# Mutating a nanobody against the chaperone NapD

The surface of NapD covered by the modelled nanobody consisted mostly of beta strands, with neighbouring loops and a small part of a helix, and it mixed hydrophobic, polar and charged side chains. The target was this chaperone from Pseudomonadota, possibly a single domain of it. All structures and binding effects described here were computed, not measured.

Target sequence: MNLCSMVLNARPAQAAAVRTRLEAIEGVEVHAVSDTGRLVLTLEHPDRTYYAETMMQMHNVAGVLSAALIYEFHDEQEVTQKEVSQ

Starting nanobody: QVQLVESGGGSVQAGGSLRLSCAASGQILRIIIAGWFRQAPGKEREGVAALLPSGGSTYYADSVKGRFTVSLDNAKNTVYLQMNSLKPEDTALYYCAAIIIYRAGSPGEEAYLYWGQGTQVTVSA

Co-folded model of the target and the binder:
């Protein structure tokens, strides 16, 4: 599993539309949208290639003015626990 | 305005334990994500642990998994890092960082990234 958290900025008037575009991306959850157009999100996905490509494309989402990475984590042991229980 | 203040750092022998605290003060409506970074001398800053309060999910760097535990006391707006089985390579300046929603005034909520000043952890061989 791969996780990052990001803060994106959009114009306040566009923030709702930007949220909708971001939430359409697999693995993205928007946790907050401020009155100043800040969007706080996480991207979580098991596929490292998809995760990396998606993270790099965040600033290209229509209406996104800037993107800043806050946390980044990778955890491969989740799959091992599932296989043990079978 | 919000402030993050770390405490609990210090010197300890290898195999020992420390508990770091990060208290958030001010007009806090909600902590969205909170966690810890560290920076050792001559190295890049790295993420150590993070917690998402809404889902209770926790995340750890591979180097600390099984030894460190991140937690949050919502009543105190305080993020903790319990560090067990400490190793000399854990020696670093530890920072807490949080994205916090607060009310700046009418009409809106404001979301900002806050950093603490850092607390030193030194682990002797």
């Amino acid at each position: 599993m791969n996780l990052c958290s990001m803060v994106l900025n959009a114009r306040p008037a566009q923030a709702a539309a930007v949220r909708t575009r971001l939430e359409a991306i697999e693995g993205v959850e928007v946790h907050a949208v401020s009155d100043t157009g800040r969007l706080v999100l996480t991207l979580e996905h098991p596929d490292r290639t998809y995760y990396a490509e998606t993270m790099m494309q965040m600033h290209n989402v229509a209406g996104v003015l800037s993107a800043a990475l806050i946390y980044e984590f990778h955890d491969e042991q989740e799959v091992t626990q599932k296989e043990v229980s079978q | 305005q919000v402030q993050l203040v770390e405490s609990g750092g210090g010197s300890v022998q290898a195999g020992g334990s420390l508990r770091l605290s990060c208290a958030a003060s001010g007009q806090i409506l909600r902590i969205i994500i909170a966690g810890w970074f560290r920076q050792a001398p001559g190295k890049e800053r790295e993420g150590v642990a993070a917690l998402l309060p809404s889902g209770g999910s926790t995340y750890y760097a591979d180097s600390v998994k099984g030894r460190f535990t991140v937690s949050l006391d919502n009543a105190k707006n305080t993020v903790y890092l319990q560090m067990n089985s400490l190793k000399p390579e854990d020696t670093a300046l530890y920072y807490c960082a949080a994205i916090i929603i607060y009310r700046a005034g009418s009409p809106g909520e404001e979301a900002y990234l806050y950093w603490g000043q850092g607390t030193q952890v030194t682990v002797s061989a």

Residues are numbered sequentially along each chain, not by an antibody scheme, and CDR1 to CDR3 are the nanobody's variable loops. At each step, a script mutated the best design so far, and the result was compared with that design.

Step 1. L to I at position 52, in CDR2, left predicted binding about the same and was not kept. Neither the starting design nor this variant could be placed reliably on NapD, so there were no contacts to compare.

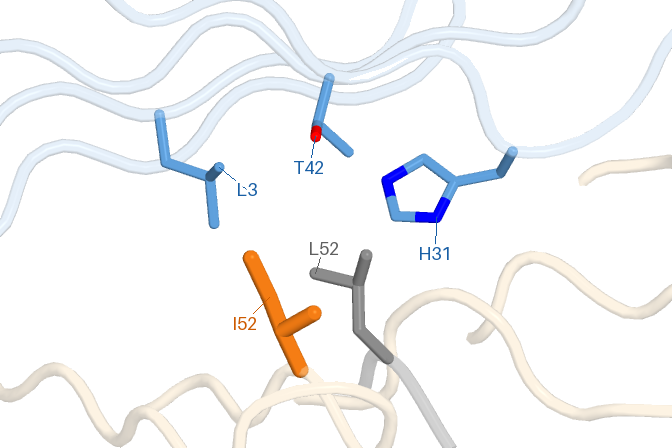
L to I at position 52 with target L3, H31 and T42; close-ups show the old side chain in gray, the new one in orange and target residues in blue. Each close-up shows one of several predicted models, with close polar atoms joined by dashes; the discussion ignores those that don't recur across predictions.

Step 2. G to M at position 35 in CDR1, with S to D at position 54 in CDR2, gave a poorer predicted binder, and both were discarded. One added bulk and the other a negative charge, but the binding geometry remained uncertain and neither could be singled out.

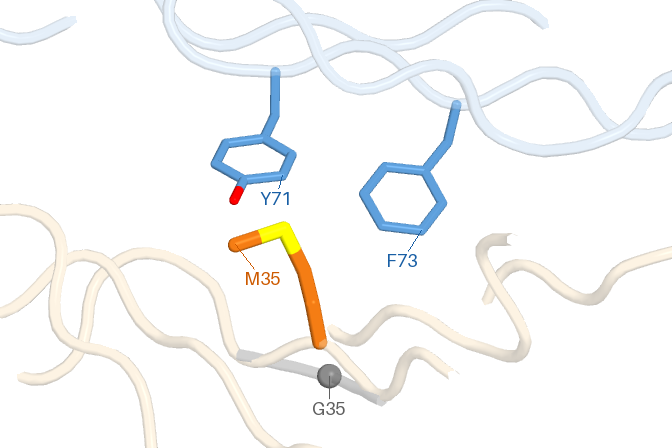
G to M at position 35 with target Y71 and F73, the old binder laid onto the new pose.

Step 3. G to K at position 108, in CDR3, made no appreciable difference to the prediction and was dropped. With a long, positive side chain in place of flexible glycine, the nanobody still lacked a well-defined placement.

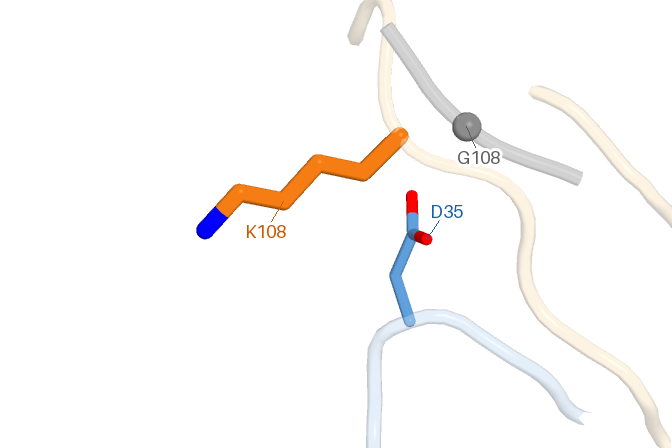
G to K at position 108 with target D35.

Step 4. I to L at position 33 in CDR1, together with L to N at position 52, came out roughly level, so the starting design stayed. Once again the modelled complex was too uncertain to interpret.

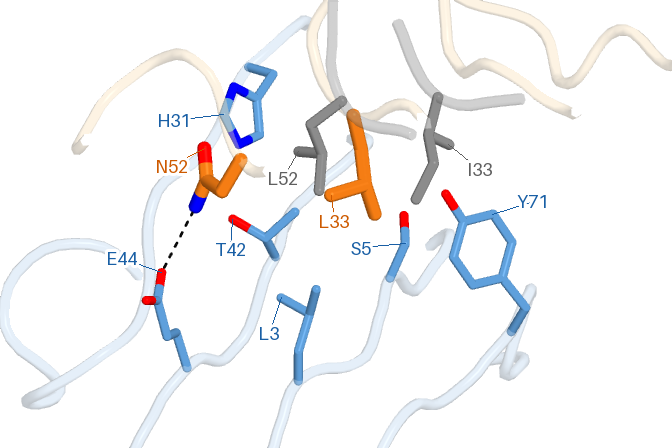
I to L at position 33 and L to N at position 52 with target L3, S5, H31, T42, E44 and Y71.

Step 5. I to V at position 99 and Y to D at position 112, both in CDR3, came out ahead in the prediction and were carried forward. The nanobody now had a credible placement, with V99 resting against target I70 and Y71, and D112 forming a salt bridge with target R38. A small hydrophobic residue suited the first patch and a carboxylate the second, although this step alone could not divide the credit.

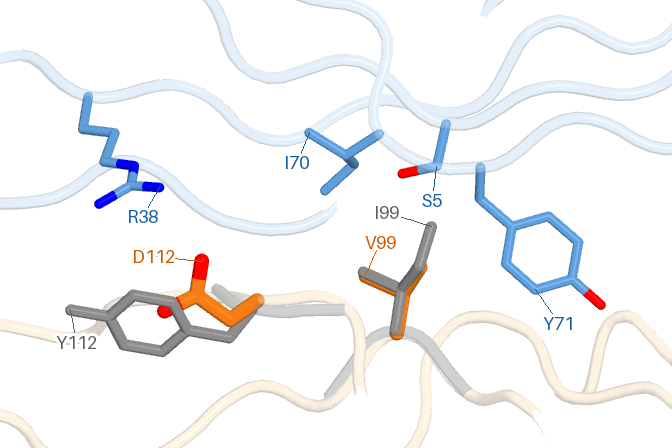
I to V at position 99 and Y to D at position 112 with target S5, R38, I70 and Y71, the old binder laid onto the new pose.

Step 6. G to V at position 35 made the nanobody less likely to bind, by the model, and was rejected. G35 had made a backbone hydrogen bond to target Y71. Valine pressed against that tyrosine instead, and binder V99 lost its own contact with it. There was probably little room for a side chain here, which would also fit the methionine in step 2.

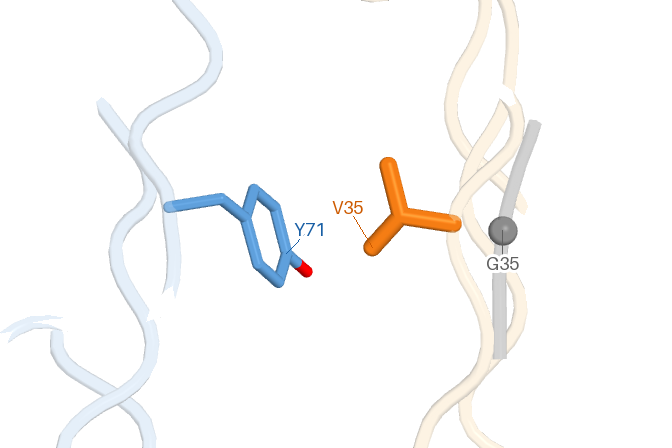
G to V at position 35 with target Y71, the old binder laid onto the new pose.

Step 7. With S to F at position 57, in CDR2, predicted affinity was essentially unchanged, and serine stayed. Both residues only grazed target E44, so the large ring apparently found nothing useful to cover.

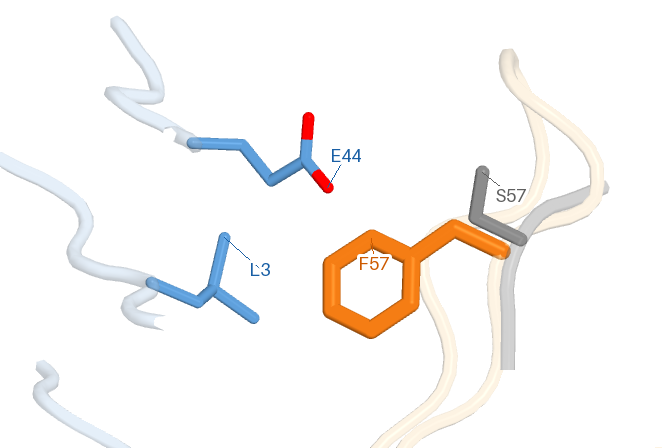
S to F at position 57 with target L3 and E44.

Step 8. I to K at position 101, in CDR3, produced a far better predicted binder, which became the best design so far. Isoleucine had lain against target H31 and A32, whereas lysine hydrogen-bonded to the backbone of H31. Binder L52 also gained contact with target T42, and binder A97 a backbone hydrogen bond to target Y71. Meanwhile, binder R30, D62 and E110 lost their respective contacts with target H31, Q77 and R38. The gain may have reflected this wider adjustment as well as the lysine's own bond.

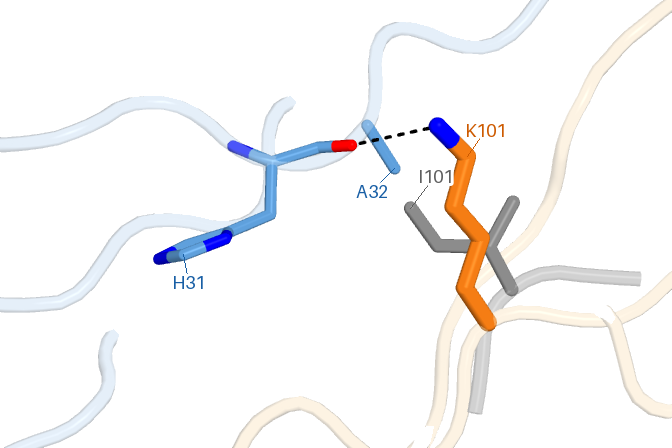
I to K at position 101 with target H31 and A32.

Step 9. After I to N at position 32, in CDR1, predicted affinity was far lower, and isoleucine was retained. I32 had packed against target H31, but with asparagine the whole nanobody could no longer be positioned reliably. A polar amide seemed a poor substitute for that hydrophobic contact.

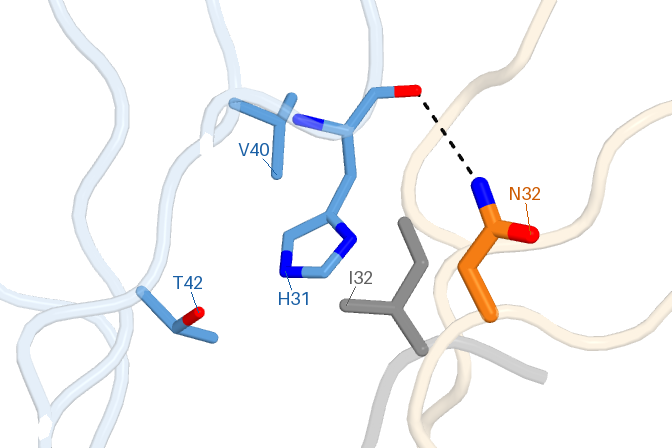
I to N at position 32 with target H31, V40 and T42.

Step 10. I to Q at position 32, with Y to W at position 59 in CDR2, fell far behind in the prediction, and neither was kept. Beforehand, I32 had met target H31, while Y59 had lain against target M1, L3, E44 and F73 and hydrogen-bonded to E44. Afterwards there was no dependable placement. Given step 9, another amide at position 32 was a plausible cause, though tryptophan's bulk may have contributed.

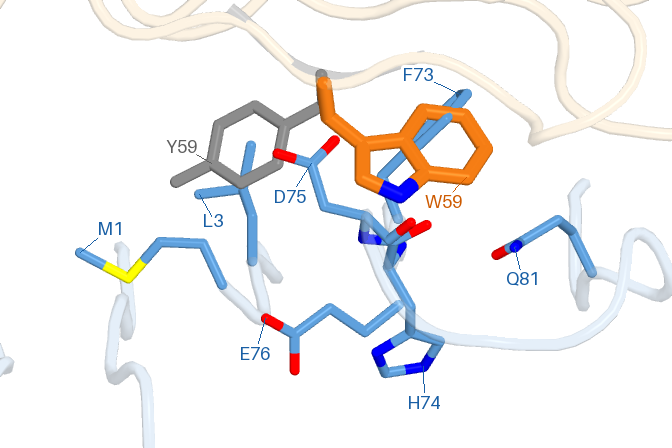
Y to W at position 59 with target residues including M1, L3, F73 and D75, the variant laid onto the earlier design's pose.

Step 11. L to D at position 113, in CDR3, scored far below the best design so far and was discarded. Leucine had covered target I70 and Y71, while aspartate reached only I70. Binder I33 and L52 also lost contact with target T42, and binder G35 lost its hydrogen bond to Y71. A new salt bridge from binder K65 to target D75 did not compensate, probably because placing a charge against a hydrophobic patch was costly.

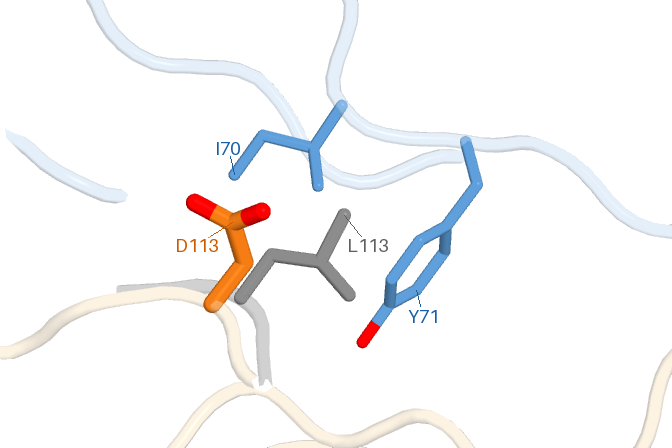
L to D at position 113 with target I70 and Y71.

Step 12. Y to H at position 59 raised predicted affinity and was adopted. Histidine preserved the contacts with target M1, L3, E44 and F73, including the hydrogen bond to E44, and binder D62 regained contact with target Q77. The smaller ring may have fitted more comfortably, but such similar contacts did not clearly explain the gain.

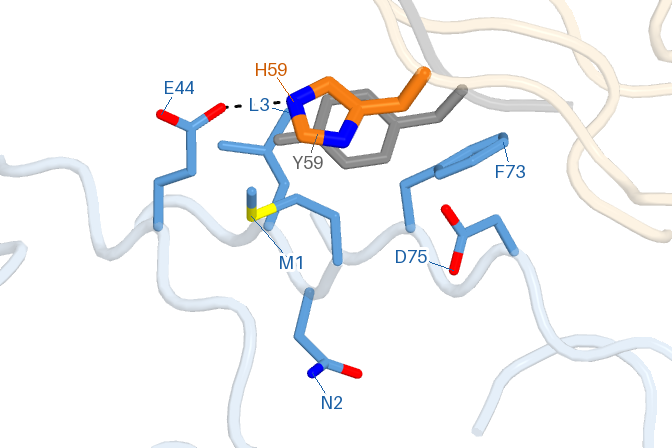
Y to H at position 59 with target M1, N2, L3, E44, F73 and D75.

Step 13. A to L at position 97 and E to F at position 109, both in CDR3, gave a much poorer predicted binder and were dropped. A97 had made a backbone hydrogen bond to target Y71. E109 had formed a salt bridge with target R19, touched target A32 and hydrogen-bonded to the target backbone at V33 and S34. The variant had no trustworthy binding geometry. Crowding by leucine, loss of the glutamate's polar contacts, or both could have been responsible.

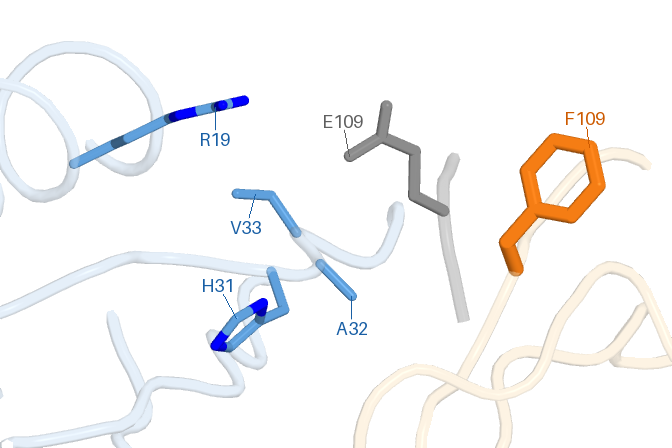
E to F at position 109 with target R19, H31, A32 and V33.

Step 14. D to Y at position 112 came out behind in the prediction, so aspartate stayed. The restored tyrosine lay against target R38 but could not reproduce the salt bridge. By reversing just one mutation from step 5, this comparison suggested that the negative charge was useful in its own right.

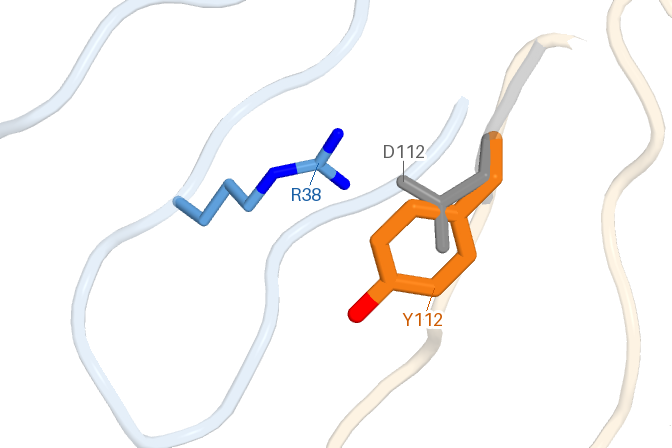
D to Y at position 112 with target R38.

Step 15. R to N at position 30, in CDR1, scored on a par with the best design so far and was not retained. Arginine had only brushed target H31, and asparagine made no consistent contact, so there seemed little to lose.

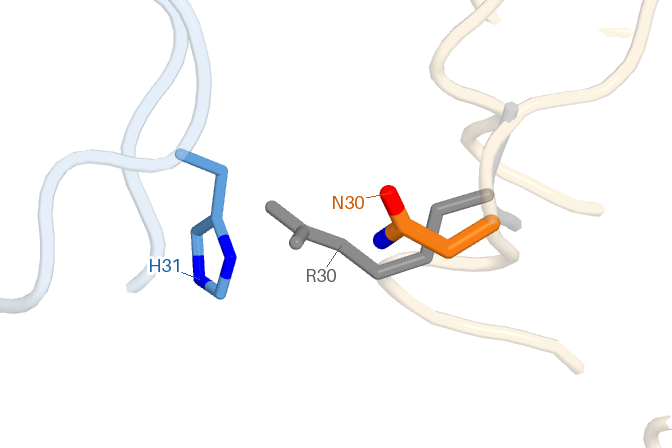
R to N at position 30 with target H31.

Step 16. S to K at position 54 and K to Y at position 101 made the nanobody more likely to bind, by the model, and both were kept. S54 had hydrogen-bonded to target E29. K54 formed a salt bridge with it, lay against target E29 and H31 and hydrogen-bonded to the backbone of target V30, despite approaching the target's positive R19. Y101 exchanged the lysine's bond to the H31 backbone for packing against target A32 and V40. The nanobody also shifted: its V99 reached target S5, its G35 and A97 lost their backbone bonds to target Y71, and its E109 left target A32 and neared the negative D35. Charge pairing and aromatic packing were both plausible benefits, but neither mutation was tested alone.

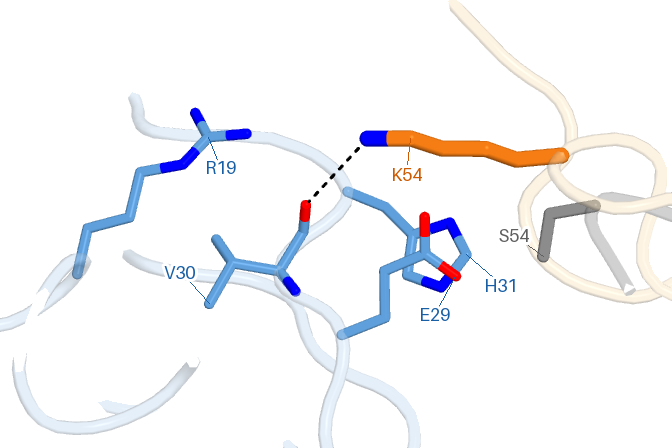
S to K at position 54 with target R19, E29, V30 and H31.

The design from step 16 was the best overall, a far better predicted binder than the start, with a confidently modelled interface. It differed from the start by carrying K54, H59, V99, Y101 and D112.

Final nanobody: QVQLVESGGGSVQAGGSLRLSCAASGQILRIIIAGWFRQAPGKEREGVAALLPKGGSTHYADSVKGRFTVSLDNAKNTVYLQMNSLKPEDTALYYCAAVIYYRAGSPGEEADLYWGQGTQVTVSA

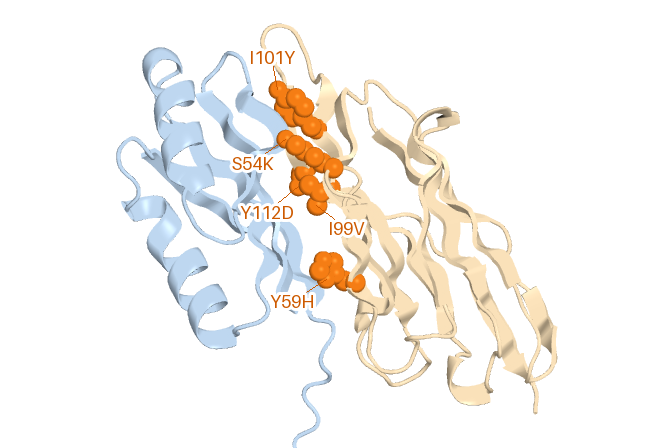
The whole final complex, with NapD in pale blue, the nanobody in pale orange and the side chains that differ from the start as orange spheres.

Against NapD, the predictions favored hydrophobic side chains over the target's strands. Binder I32 covered target H31 and V40, binder I33 and L52 met target L3 and T42, and binder F37, V99 and L113 gathered around target Y71. At binder position 101, lysine did far better than isoleucine, while tyrosine was favored in combination with K54.

Around that packing, the predictions favored complementary polar groups: histidine at binder position 59 to hydrogen-bond with target E44 and, less certainly, lysine at 54 facing target E29. Aspartate was preferred to tyrosine at 112, near target R38, although that salt bridge was not among the final design's contacts.

The changes to avoid, by the model, were a polar amide at binder position 32, a negative charge at 113 and added bulk at 35, along with the combination of leucine at 97 and phenylalanine at 109.